Engineer: An exposed isoleucine stands out on a proline-rich loop of our target, the HU family DNA-binding protein from Blautia, amid lysines and arginines. The binder is a 94-residue minibinder.

Target: MQQDVIKFCCEATGQDGETVSSVANALLSYLCNEFEKGHSVDFGQDFGVFLVKRREQILPPGSPRTPKAPKYVVIFKAGSNLKRRLKKGVQDGTLL

Starting binder: GRDRRYVRENSLSELEAGIEEAMRAARRIRPGERIQEVFFVTDPESGNSYSVVVTIEYDPRTKEALVLIVVWNNNGGDDDDVVAEFFETVEVDQ

Predicted structure:
Amino acid sequence: MQQDVIKFCCEATGQDGETVSSVANALLSYLCNEFEKGHSVDFGQDFGVFLVKRREQILPPGSPRTPKAPKYVVIFKAGSNLKRRLKKGVQDGTLL
Amino acid sequence: GRDRRYVRENSLSELEAGIEEAMRAARRIRPGERIQEVFFVTDPESGNSYSVVVTIEYDPRTKEALVLIVVWNNNGGDDDDVVAEFFETVEVDQ
Repeated sequence: MQQDVIKFCCEATGQDGETVSSVANALLSYLCNEFEKGHSVDFGQDFGVFLVKRREQILPPGSPRTPKAPKYVVIFKAGSNLKRRLKKGVQDGTLL
Repeated sequence: GRDRRYVRENSLSELEAGIEEAMRAARRIRPGERIQEVFFVTDPESGNSYSVVVTIEYDPRTKEALVLIVVWNNNGGDDDDVVAEFFETVEVDQ
């Protein structure tokens, strides 16, 4: 996990790096476990939602081929408040 | 829920218009609906077959259409069969 993430969380919570790292890794494990089940994980409009979407191959009629097994993708959909912050960043010149 | 699939054969020049039409259709999706628009495109030089699968689902949290576009190389192997992927959100009309 990127060190800036751990450092920020330590400073924000007053917790030590071992505790923050343990909780952060548990959160990532929870996400992976939910994605394996096809479950979305919603962190609210301040951040966004991770969606698990099924990708299906659909072959032309009469094709002699068999469709590939469905493939899944994890997609992040930014929450409305995050989108608003990004728009403000462009308006303020913080984002080019 | 309601699963609907629409299938078309297109030239490459017609594909852009077909996707734009699918994006307009996404504005009319209803809660609980799932719509697929499928475009089959053949490269006239190689004969390679491609499928463009547009999947439209409703997000009740935001009242938006979720549009996933996947381009499949129908002649590809497992590692190279998805050649492009796009995700868009569209406001739903009243």

How do they meet?

Analyst: The binder's sheet cradles that residue, Ile58, while its acidic side chains pair with the target's Lys53, Arg55 and Lys77. All structures and changes in binding here are computed predictions, not measurements.

Engineer: What happens when the binder takes R5Y, D78V and F87L?

Analyst: That design underperforms the start in silico. Tyr5 still rests on target Ile58 but lacks the arginine's salt bridge to Glu56. Val78 loses a backbone hydrogen bond to target Lys71, while Leu87 keeps the contact with target Ile75. The lost polar links may outweigh small gains elsewhere.

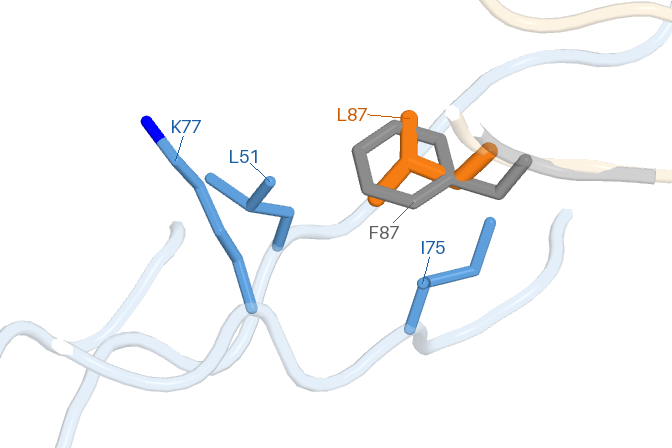
F87L beside target Leu51, Ile75 and Lys77, with the old side chain gray, the new one orange and target residues blue. Each close-up shows one of several predicted models, with close polar atoms joined by dashes; a bond that most other predictions lack is treated as absent in the text.

Engineer: And L66D with V82L, again from the start?

Analyst: This pair outperforms it in silico and becomes the current lead. On the binder's fourth strand, Leu66 merely lay against target Lys77, whereas Asp66 bridges both Lys53 and Lys77. Loop residue Leu82 packs against target Arg55, which valine only grazed, and the binder's Gly76 and Asp78 now engage target Arg65. Charge matching and longer reach could both contribute.

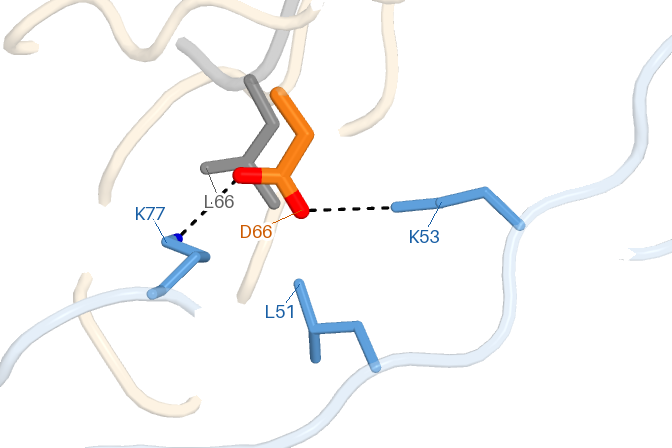
L66D with target Leu51, Lys53 and Lys77.

Engineer: Building on that, what about D59R and D81Y?

Analyst: In silico, they underperform the current lead. Arg59 reaches target Leu51, but puts a positive charge beside Lys77 where a salt bridge used to be. Tyr81 finds no stable partner, whereas the aspartate linked target Gln57, Arg65 and Lys68. Removing acids from such a basic surface is the likely cost.

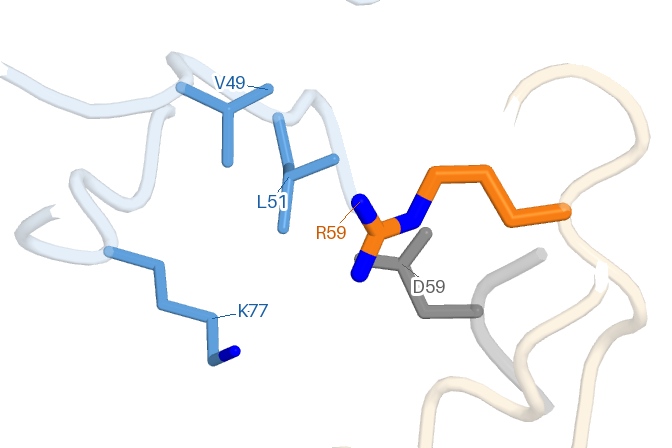
D59R near target Val49, Leu51 and Lys77.

Engineer: How do R5Q, R61D and N75H fare?

Analyst: The design underperforms in silico. Gln5 gives up the bridge to target Glu56. Loop residue Arg61 hydrogen-bonded to target Ser40 and lay against Asp42; Asp61 instead brings like charges together. His75 only brushes target Arg65, as asparagine did. The target's acidic spots seem to need their own complementary partners.

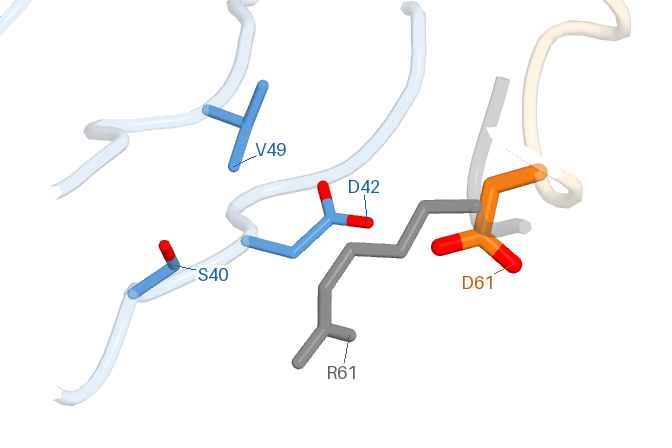
R61D alongside target Ser40, Asp42 and Val49.

Engineer: Suppose we make F40Y and S49R.

Analyst: Together they underperform by a wide margin in silico. Phe40, on the second strand, spans target Ile58, Leu59, Pro60 and Pro61; Tyr40 loses Ile58. Ser49 skimmed target Pro60, and Arg49 holds nothing steadily. A hydroxyl may suit this nonpolar stretch poorly, though the arginine could share the blame.

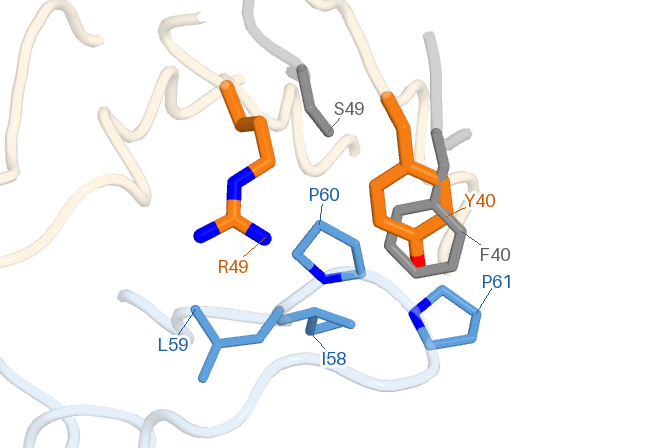
F40Y and S49R by target Ile58, Leu59, Pro60 and Pro61.

Engineer: What comes of Q36E, R61M and L82Y?

Analyst: They underperform heavily in silico, and no reliable bound arrangement emerges. In the current lead, Gln36 hydrogen-bonds to target Glu56, Arg61 meets target Asp42, and Leu82 leans on target Arg55. Glu36 might repel Glu56, but there are no new contacts to check that against.

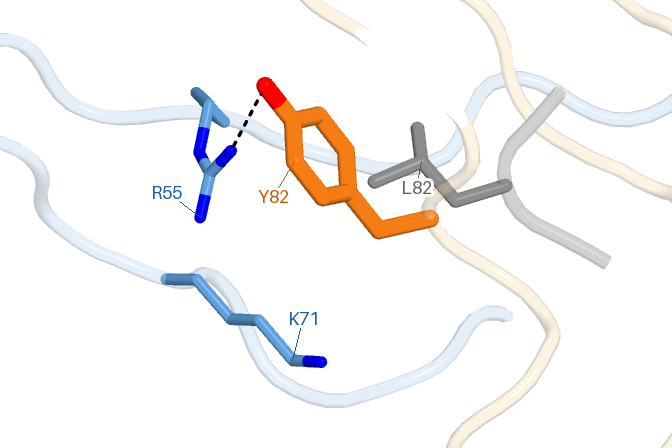
L82Y with target Arg55 and Lys71.

Engineer: And D66G plus W72R?

Analyst: That design falls far behind in silico, with its placement on the target uncertain. Glycine cannot make Asp66's salt bridges. Trp72, on the same strand, covered target Arg55, Glu56, Gln57 and Lys68 and hydrogen-bonded to the Glu56 backbone. Arginine plausibly loses that broad ring contact while adding charge near basic residues.

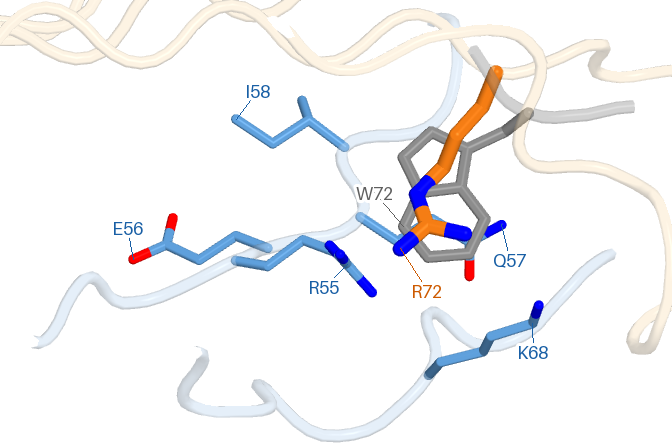
W72R among target Arg55, Glu56, Gln57, Ile58 and Lys68.

Engineer: What about D66Y, N74H and G76F?

Analyst: These underperform severely in silico, leaving no trustworthy complex to inspect. Tyrosine removes the charge that paired with target Lys53 and Lys77. Asn74 and Gly76 made backbone hydrogen bonds to target Arg65, and rings might distort their loop, though that is conjecture.

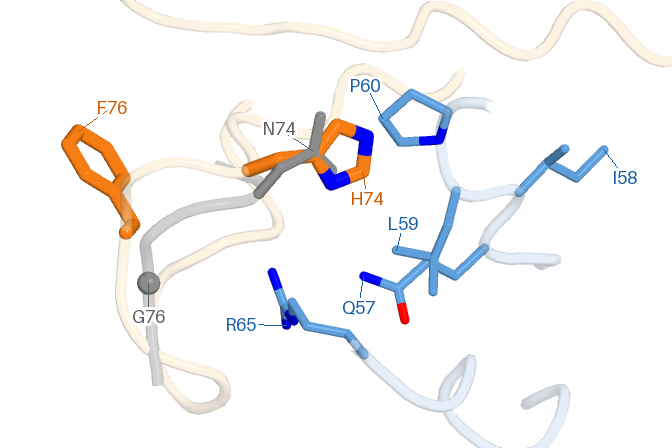
N74H and G76F near target Gln57, Ile58, Leu59, Pro60 and Arg65.

Engineer: How does D66I do with D81W?

Analyst: In silico the pair underperforms badly. Ile66 packs against target Leu51, Lys53 and Lys77, and Trp81 against target Gln57, Arg65, Pro67 and Lys68. Both aspartates' salt bridges are gone, however, which suggests that nonpolar contact cannot replace charge pairing here.

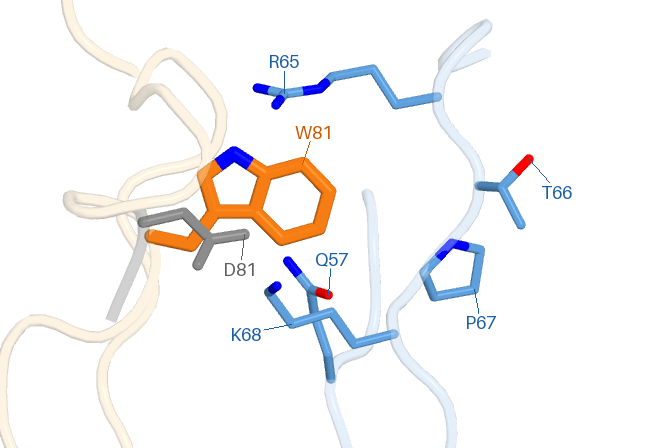
D81W with target Gln57, Arg65, Thr66, Pro67 and Lys68.

Engineer: What do N10M, T62W and T89S give?

Analyst: A design that outperforms the current lead in silico and takes its place, with all three edits carried forward. Loop residue Thr62 offered just a hydrogen bond to target Lys77. Trp62 hydrogen-bonds to target Asp42 and spreads over Gln45, Gly48, Val49, Lys77, Ala78 and Gly79. Position 10 stays off the interface, and Ser89 has less contact with target Lys77 than threonine had. The ring, fitting where small residues leave room, is the likeliest contributor, although it is not isolated.

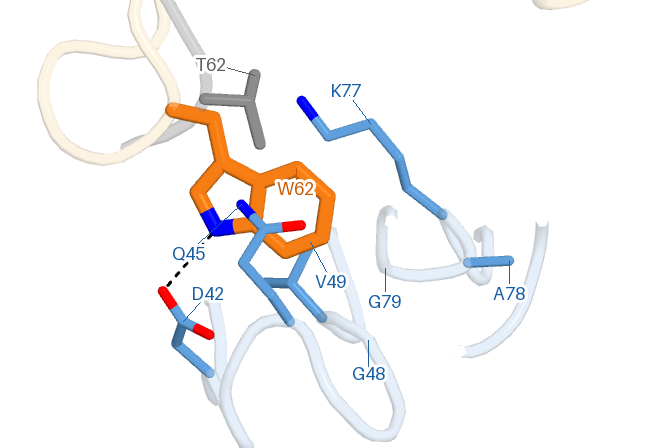
T62W against target Asp42, Gln45, Gly48, Val49, Lys77, Ala78 and Gly79.

Engineer: From there, S49V and S89D?

Analyst: They underperform the current lead in silico. Val49 loses serine's faint touch on target Pro60, while Asp89, on the fifth strand, packs against target Lys77 and gains a salt bridge to Lys83. That looks favorable, so the contacts don't explain the result.

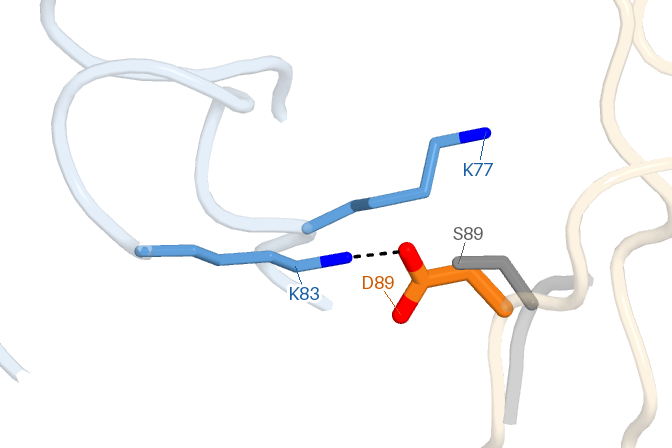
S89D beside target Lys77 and Lys83.

Engineer: And R5A, E57I and F87Y?

Analyst: The combination greatly underperforms in silico. Ala5 no longer reaches target Glu56 or Ile58, and Ile57 scarcely meets target Lys53, which the glutamate bridged. Tyr87 keeps target Leu51 and Ile75 but lets go of Lys77. The missing salt bridges probably matter, although all three edits shed contacts.

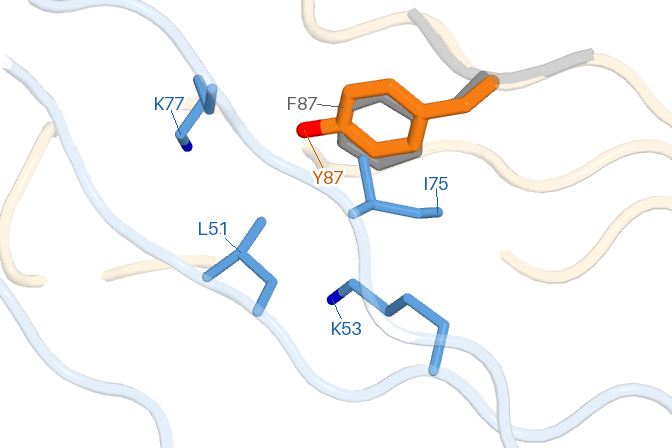
F87Y with target Leu51, Lys53, Ile75 and Lys77.

Engineer: Where do N74Y, L82M and E85Q land?

Analyst: Below the current lead in silico. Tyr74 adds target Leu59 to asparagine's contacts, and Met82 rests on target Arg55 as leucine did. But Gln85 reduces the Arg55 salt bridge to a hydrogen bond, and the binder's Asp78 loses its bridge to target Arg65. Weaker charge pairing may outweigh the extra packing.

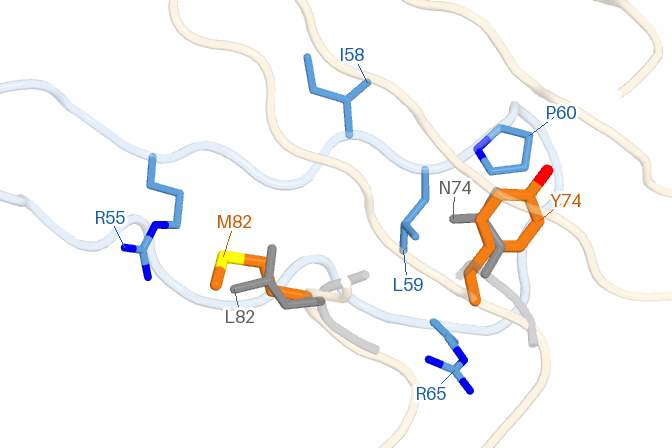
N74Y and L82M near target Arg55, Ile58, Leu59, Pro60 and Arg65.

Engineer: What about R5Q, R34P and E85L?

Analyst: This design underperforms sharply in silico. Arg5 and Arg34 both paired with target Glu56, and neither replacement does; proline may also disturb the second strand. Leu85 trades a salt bridge for packing on target Arg55 and Val73, and the binder's Leu82 slips off Arg55.

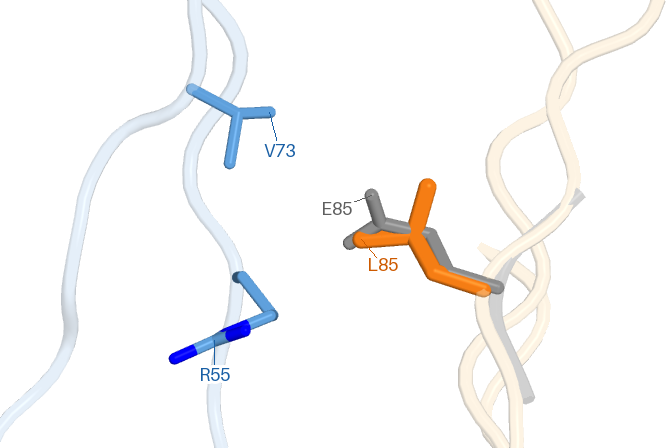
E85L by target Arg55 and Val73.

Engineer: How about E57L with F87W?

Analyst: In silico, they underperform by a long way. Leu57 gives up the salt bridge to target Lys53. Trp87 touches target Ile75 and Lys77 but misses Leu51, which phenylalanine reached, so a bigger ring brings no broader coverage. Either loss could be responsible.

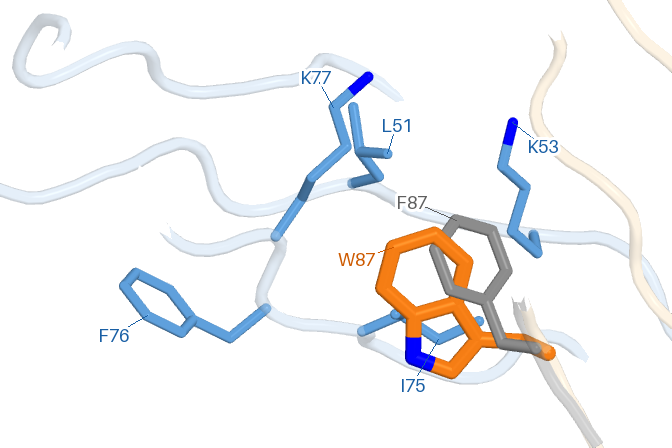
F87W among target Leu51, Lys53, Ile75, Phe76 and Lys77.

Engineer: What if we make W62T, L82V and F86H?

Analyst: The result underperforms in silico. Thr62 returns to hydrogen-bonding with target Lys77, vacating the patch tryptophan covered, and Val82 hardly reaches target Arg55. Position 86 has no lasting target contact either way. This fits a benefit from the larger residues at 62 and 82, without separating them.

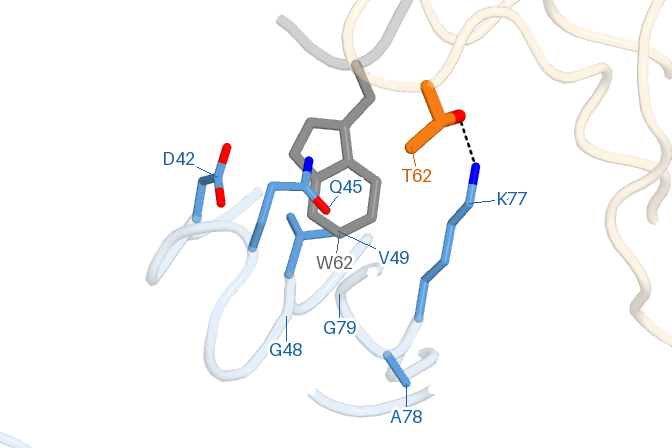
W62T with target Asp42, Gln45, Gly48, Val49, Lys77, Ala78 and Gly79.

Engineer: And Q36N, F40M and D66P?

Analyst: They underperform drastically in silico, with no dependable binding geometry. Asn36 may be too short to reach target Glu56, and Met40 lacks the ring that lay along target Ile58 to Pro61. Pro66 removes the acid between the target's lysines and could disrupt its own strand.

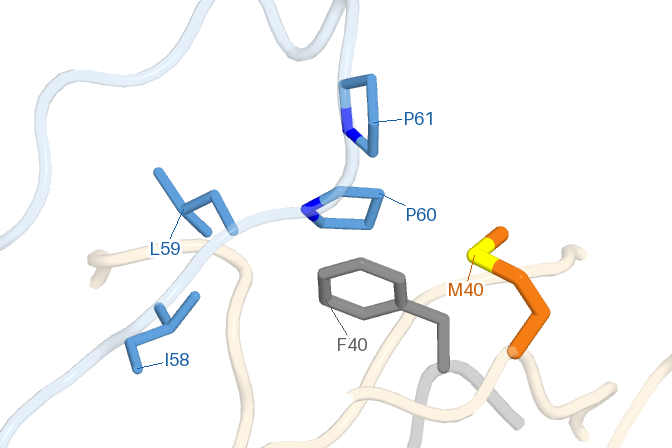
F40M, laid onto the earlier design's pose, by target Ile58, Leu59, Pro60 and Pro61.

Engineer: What do W62D and W72H do?

Analyst: That pair underperforms the current lead in silico. Asp62 gains a salt bridge to target Lys77 but abandons the wider patch. His72 retains only target Gln57, losing Arg55 and Glu56, including the backbone hydrogen bond. An extra charge pair apparently cannot make up for both tryptophans.

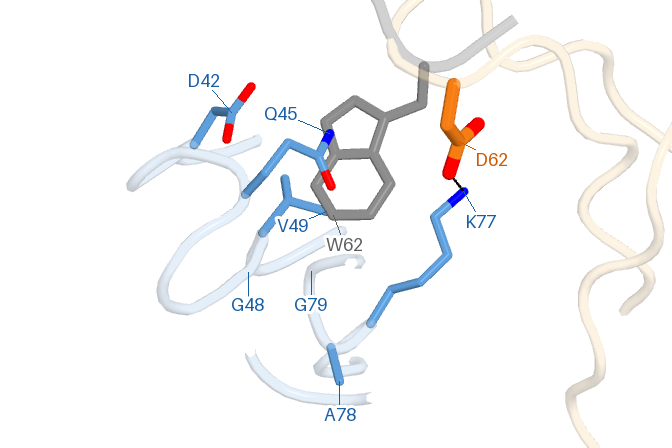
W62D near target Asp42, Gln45, Gly48, Val49, Lys77, Ala78 and Gly79.

Engineer: And L68F with G77A?

Analyst: This design runs about level in silico, so the current lead stays. Phe68 packs on target Lys53 and Val73, where leucine made only glancing contacts, but the binder's Asp66 stops packing on Lys53, perhaps cancelling the gain. Ala77 brushes target Arg65 just as glycine did.

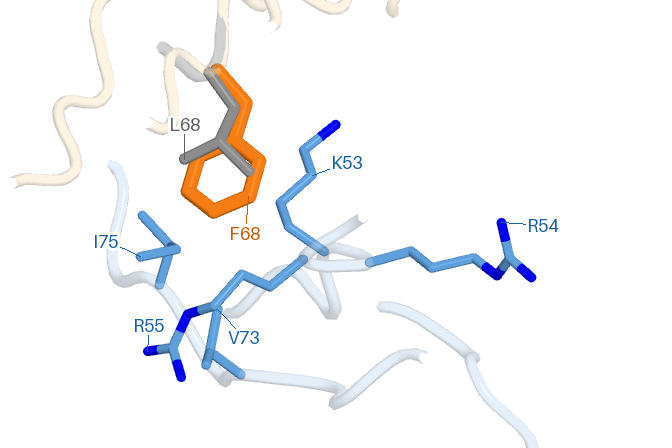
L68F beside target Lys53, Arg54, Arg55, Val73 and Ile75.

Engineer: Which design comes out best overall?

Analyst: The one carrying L66D, V82L, N10M, T62W and T89S. It far outperforms the start in silico, and its interface is predicted with confidence.

Final binder: GRDRRYVREMSLSELEAGIEEAMRAARRIRPGERIQEVFFVTDPESGNSYSVVVTIEYDPRWKEADVLIVVWNNNGGDDDDLVAEFFESVEVDQ

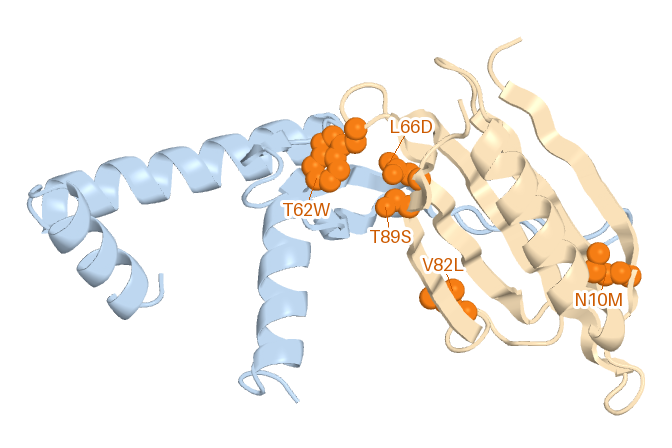
The whole final complex, target pale blue and binder pale orange, with side chains that differ from the start as orange spheres.

Engineer: So what does this target want from a binder?

Analyst: The predictions favor charges matched locally, with rings over the exposed patches, though edits came in groups and individual roles are inferred. The binder's Glu57, Asp59, Glu64 and Asp66 serve target Lys53 and Lys77, Glu85 serves target Arg55, and Asp78 and Asp81 serve target Arg65 and Lys68. The target's acids call for the reverse: binder Arg5 and Arg34, helped by Gln36, at Glu56, and binder Arg61 at Asp42.

For packing, the predictions favor Phe40 along target Ile58 to Pro61, Trp72 over target Arg55 to Gln57, Trp62 around target Gly48 and Val49, Phe87 on target Leu51 and Ile75, and Leu82 against target Arg55. They disfavor trading salt bridges for nonpolar bulk, placing like charges together, shrinking the tryptophans, or putting proline into the binder's strands.